The target was a DUF4157 domain-containing protein from Noviherbaspirillum.

Target sequence: MALSTLLLGRLLAAAVQFSGLPAIDVSDLPPIDVIDTGAFLKAVCPQKPARCVPMMAAFDTQHYRIVIRDSLNMDDPSHNSFLVHEMVHVLQYKRDGSTRFMSCEAVIESERQAFNAQNLYMESNGLLQREGSMLRYMKCPPPNRPVGDNSPPS

Starting minibinder sequence: MELRVRVRSKGKKFKVSVEPLEPERNTKERFYYVIIERLGTDEEVELVVIENKKTGELNVVVDDEDEELMKELGLEITLI

The predicted pose of the binder on its target:
Amino acid sequence: MALSTLLLGRLLAAAVQFSGLPAIDVSDLPPIDVIDTGAFLKAVCPQKPARCVPMMAAFDTQHYRIVIRDSLNMDDPSHNSFLVHEMVHVLQYKRDGSTRFMSCEAVIESERQAFNAQNLYMESNGLLQREGSMLRYMKCPPPNRPVGDNSPPS
Amino acid sequence: MELRVRVRSKGKKFKVSVEPLEPERNTKERFYYVIIERLGTDEEVELVVIENKKTGELNVVVDDEDEELMKELGLEITLI
């Protein structure tokens, strides 16, 4: 699947509009790798692939890239909304660097912002479905214990 | 149709559990969570099996630690 610059520009504009984060140029987006499901699970959750079965896309801050599953239909707003979600993470990274993703609380807040933007994008396209309902059930461990694995659900 | 997993290993006994995973959104693929436990120990191997609904093709995803454990145990797996 090839992603057109026109599509990427529209999705990025939506990410900016619905997150309120400072805009970037389309050329400042990370590379976007479209990969099969098996490769996706190994890339995103190498230590526990089953955890990432519900995930459709991810932003890899270490390698500055977005990976998406080749099963997404980028003509479908419900599917391409997952790329909007990852673009919000790119905007968060551009503004704040890696510190936005370093604690359990910061990760949860980052995900809340990204899901809110994704859901507003879907609403603007007339969709009723919403993503990220599991986030309200995520909890951070007490401060006197090591921070556990807090990978985003999708 | 449910996935069946057969396990062979020299002199070791295992319990196999297969659980289908049904993500709400993606209907192109079926997912199965497979746990293979070595009886009498705390050792286990976890697998994700991905079935292409159109072709029936199966692919297996396992982390590196569990892949190494499978080699150490001489564990052979047949997917049906």

None of these binders was made or assayed; all structures and binding effects are predictions.

The first design, with binder substitutions F31→K, I50→E and V62→P, was predicted to bind more weakly than the start. It had no reliable pose. Charges replaced hydrophobic side chains that had rested on target T37 and V53, and proline may have disturbed the backbone hydrogen bond to target K42. The start remained the running best.

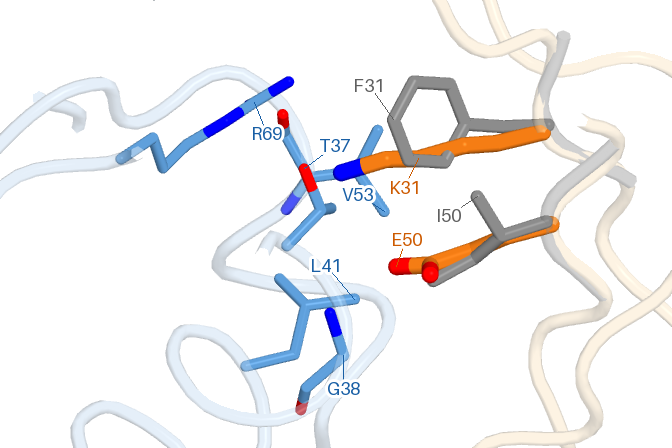
F31→K and I50→E are overlaid on the earlier pose, with old side chains gray, new ones orange and target residues, including T37 and V53, blue. These views use one predicted model apiece and draw its polar contacts as dashes; the discussion ignores those that don't recur across predictions.

With R25→F, F31→P and I50→V, computed binding also went down. The binder could not be placed confidently, but phenylalanine cannot keep the salt bridge from R25 to target E131, and proline may have distorted the strand facing target T37 and V53.

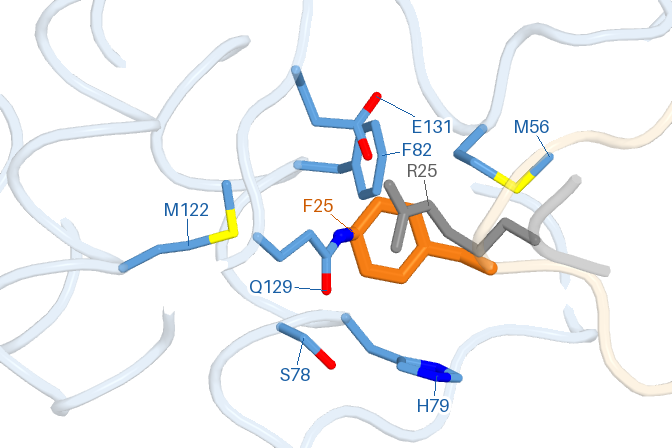
R25→F is shown with target M56, F82 and E131.

The design combining E46→D, V62→A and E65→S was predicted to bind much more tightly. D46 only grazed target K48, the salt-bridge partner of E46. A62 kept the backbone hydrogen bond to target K42, and position 65 had no lasting contact before or after. Binder E67 gained a salt bridge to target K42, which may have contributed. All three substitutions entered the running best.

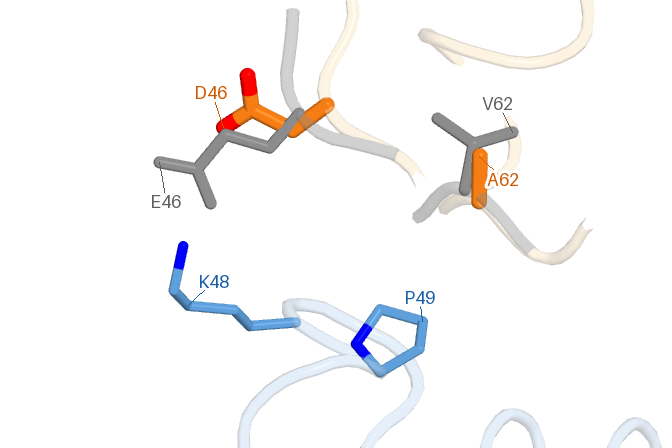
V62→A and E46→D are shown with target K48 and P49.

L21→R, R25→M and E67→F together were expected to hurt greatly. M25 lay against target M56, S78, H79 and F82 but gave up the salt bridge to E131. R21 lost the packing on target V53, and F67 the salt bridge to target K42. Bonds from binder Y33 to target K48 and binder D64 to target K42 also vanished, suggesting a widely loosened interface.

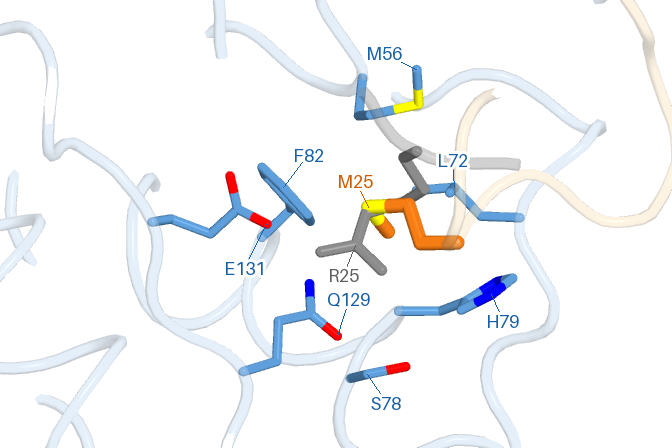
R25→M appears beside target M56, S78, H79 and F82.

Computed binding fell sharply with R25→Q, F31→Q and V61→Y. No dependable pose emerged. The glutamines removed the charge facing target E131 and the ring covering target T37 and V53, while tyrosine may have been too large for the space by target G38 and P49.

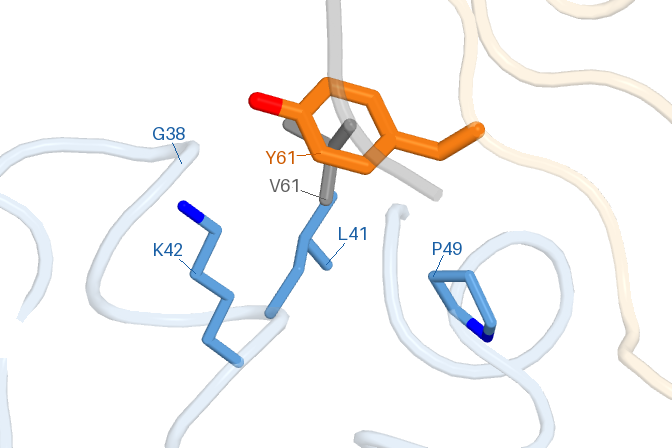
V61→Y is drawn with target G38, L41, K42 and P49.

A design carrying E24→Y, E29→T and D63→N was far less likely to bind, by the model, and its placement was uncertain. Removing the acid near target E131 might have eased repulsion, but E29 had hydrogen-bonded to target T37 and paired with target R69, and threonine could not supply that charge. D63 had rested on target Q47.

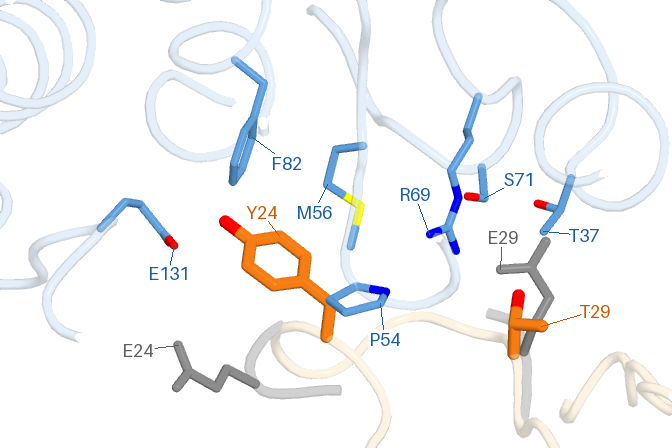
E24→Y and E29→T are overlaid on the earlier pose near target T37, R69 and E131.

The pair E29→Y and V48→I was predicted to bind much more weakly. Without a trustworthy pose the cause stayed open: the acid facing target T37 and R69 was again gone, and isoleucine may have crowded target P49, A50 and V53.

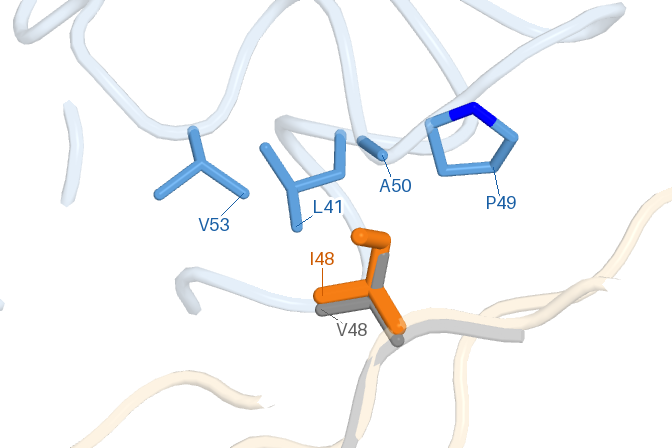
V48→I is overlaid on the earlier pose beside target P49, A50 and V53.

R25→E, N26→E and V61→L lowered computed binding steeply, and the new contacts could not be assigned. N26 had made no stable contact, but the added acids plausibly repelled target E131, the former partner of R25. Leucine also added bulk where V61 had fitted against target G38 and P49.

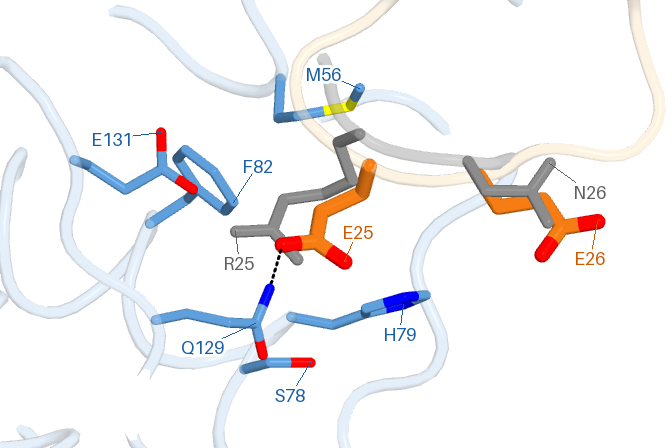
R25→E and N26→E are shown with target M56, F82 and E131.

N26→T, E29→H and E67→Q were expected to hurt badly as well. The model settled on no clear pose. Removing the acids that had paired with target R69 and K42 was one possible reason.

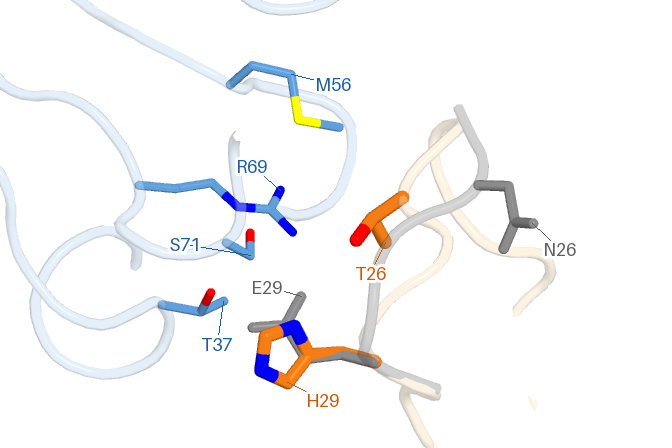
E29→H and N26→T are overlaid on the earlier pose near target T37, R69 and S71.

With D63→S alone, computed binding went up. Serine lay against target Q47 just as aspartate had, so the contacts did not explain the gain; a smaller, uncharged residue may simply have suited this loop. S63 joined the running best.

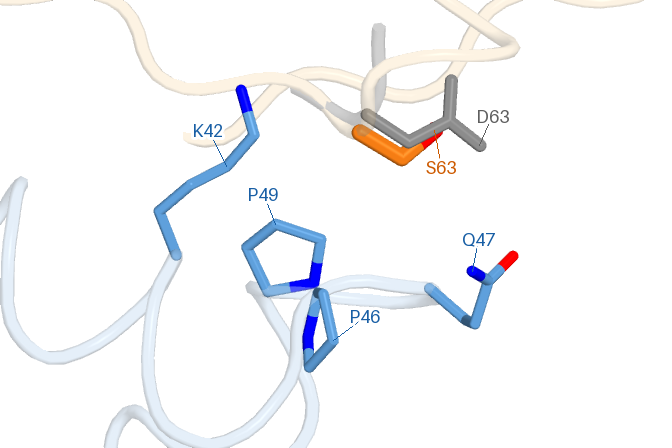
D63→S appears with target K42, P46 and Q47.

The single substitution V48→M was predicted to weaken binding. Valine had touched target P49 and A50, whereas methionine touched A50 and V53. Binder Y33 and D46 also lost their bonds to target K48, suggesting that the longer side chain shifted the sheet against the target.

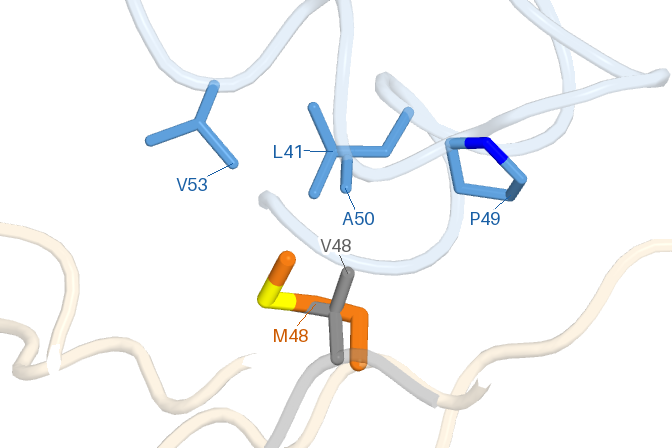
V48→M is drawn with target P49, A50 and V53.

E29→I, F31→N and Y33→K, all on one strand, made binding much less likely in the model. I29 still touched target T37 but lost the hydrogen bond to it and the salt bridge to target R69. N31 retained only target V53, and K33 merely brushed target A50, without the hydrogen bond that Y33 had made to target K48. Lysine may also have been repelled by K48.

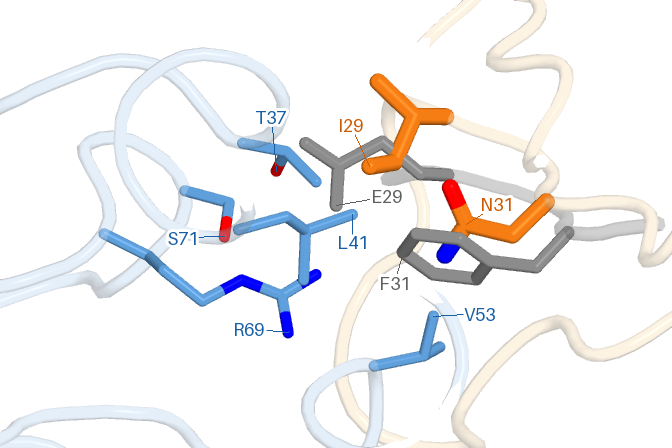
E29→I and F31→N are shown with target T37, V53 and R69.

Computed binding was about unchanged by R25→K, T27→S and E68→A, which were not kept. K25 stayed on target M56 and F82 without the salt bridge to E131, suggesting that this bridge was dispensable. S27 lost only glancing contacts, position 68 remained out of steady contact, and binder V61 gained packing on target K42.

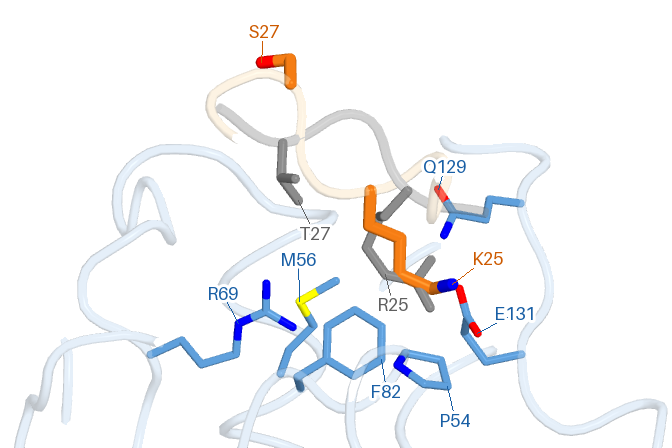
R25→K and T27→S appear with target M56, R69, F82 and E131.

A62→S with E67→W was expected neither to help nor to hurt appreciably, and the running best stood. S62 preserved the backbone hydrogen bond to target K42, while W67 traded a salt bridge to that lysine for a faint contact. New packing of binder V48 on target L41 may have compensated.

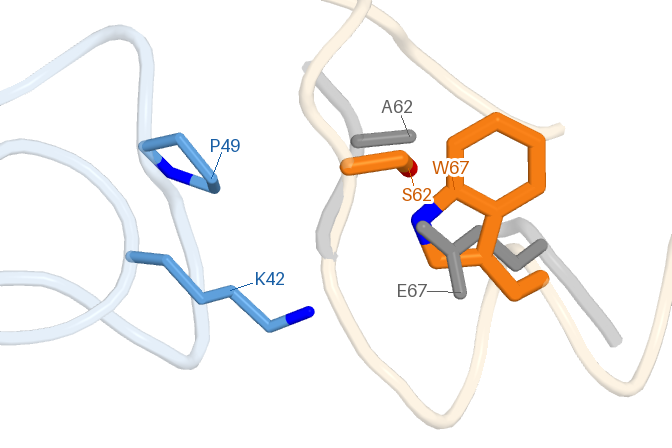
A62→S and E67→W are drawn with target K42 and P49.

The design with R25→L, N26→L and F31→L was predicted to bind about as tightly as the running best and was not adopted. L25 lay on target H79 and F82, L26 reached target M56, S71 and L72, and L31 kept target V53 but left T37. Added hydrophobic contact, including binder V48 on target L41 and V53, may have balanced the losses.

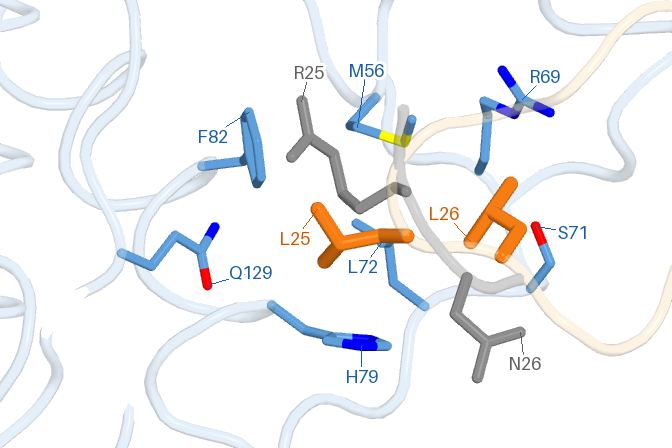
R25→L and N26→L are shown with target M56, L72, H79 and F82.

I50→M by itself sent computed binding far down and left no reliable pose. Isoleucine had rested on target T37. Its branched shape may have supported that contact, or the binder's own strand, in a way that flexible methionine could not.

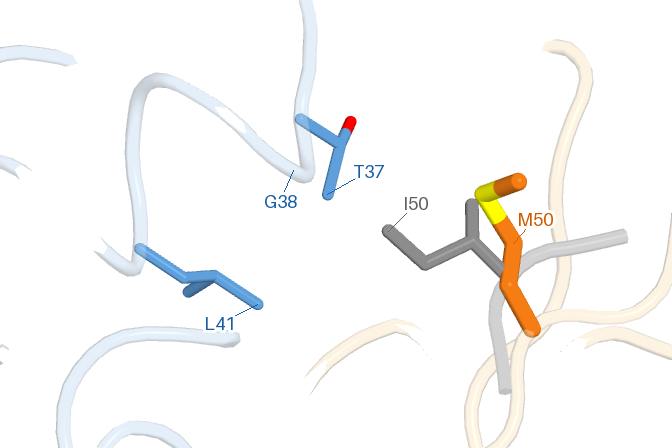
I50→M appears beside target T37, G38 and L41.

E24→P and N59→R were predicted to tighten binding. Where E24 had made no lasting contact, proline settled on the hydrophobic patch of target P54, M56 and F82. N59 had only skimmed target G38, whereas arginine formed a salt bridge with target D36. Binder R25 also gained packing on target S78 and H79 and a hydrogen bond to the S78 backbone. These gains apparently outweighed contacts lost by binder D46, I50 and V61, and both substitutions were carried forward.

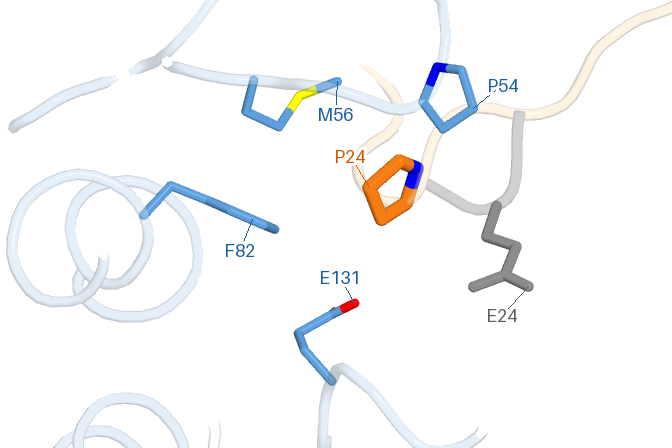
E24→P is drawn with target P54, M56 and F82.

E29→D, F31→I and Y33→E were together expected to help and became part of the running best. D29 kept the hydrogen bond to target T37 and lost bonds to target R69 and S71, but also escaped the like charge of target D70. I31 retained only target V53, E33 only target A50, and binder E67 lost its salt bridge to target K42. The benefit may have come from reduced repulsion or a better-seated loop, since binder P23 now met target M56, and R25 touched target L72 and added a hydrogen bond to target S78.

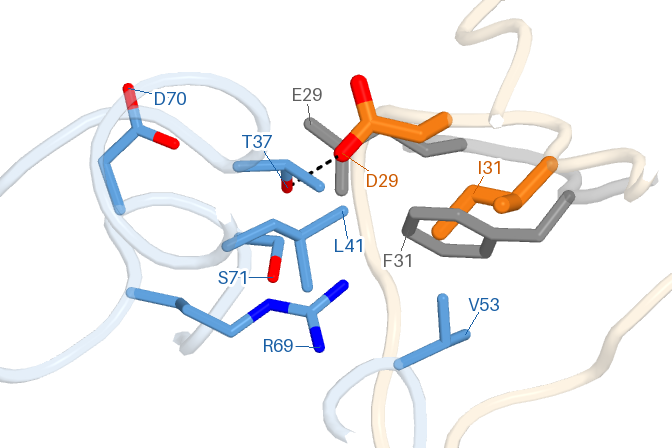
E29→D and F31→I are shown with target T37, V53, R69 and D70.

With P23→L, P24→F and D46→N, computed binding dropped sharply. The prolines had covered target V53, P54, M56 and F82, but L23 only grazed target P54, and F24 target Q129 and E131. N46 lost the salt bridge to target K48, and binder R25 a hydrogen bond to target S78. The rigid prolines had perhaps held the loop in shape.

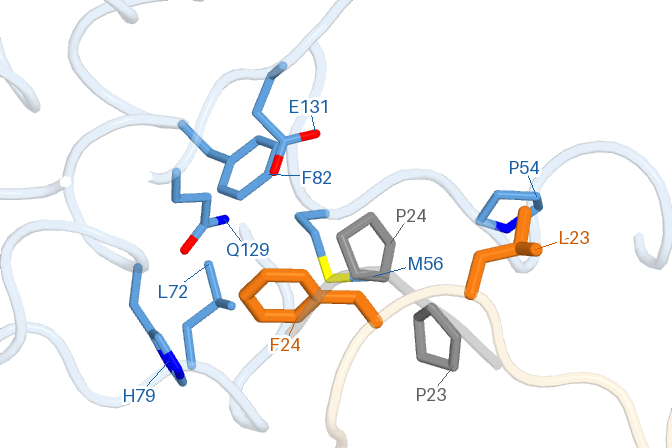
P24→F and P23→L appear with target P54, M56, F82 and E131.

The best design overall carried E24→P, E29→D, F31→I, Y33→E, E46→D, N59→R, V62→A, D63→S and E65→S. It was predicted to bind far more tightly than the start, with a confidently modelled interface.

Final sequence: MELRVRVRSKGKKFKVSVEPLEPPRNTKDRIYEVIIERLGTDEEVDLVVIENKKTGELRVVASDSDEELMKELGLEITLI

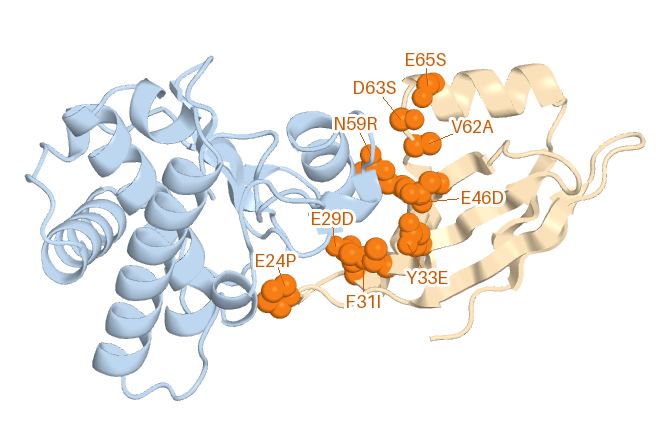
The final complex is shown with the target pale blue, the binder pale orange and side chains that differ from the start as orange spheres.

The predictions favored a proline-rich binder loop, with P23 and P24 covering target V53, P54, M56 and F82. Next to them, R25 reached target L72, S78, H79, F82 and E131, although designs with lysine or leucine there held level. They also favored modest hydrophobic side chains at binder L21, I31, V48, I50 and V61, against the target helices bearing T37, G38, L41, P49, A50 and V53.

Around this core, the preferred design paired binder K28 with target D70, D46 with target K48, R59 with target D36 and D64 with target K42. It had a short acid at binder position 29 bonded to target T37, and small residues at 62 and 63 beside target K42 and Q47. The clearest thing to avoid was methionine at binder position 48 or 50, each of which lowered computed binding alone. Losing the acid at 29, placing a polar residue or proline at 31, enlarging 61 and putting an aromatic ring at 24 were also disfavored, though these were only tried alongside other substitutions.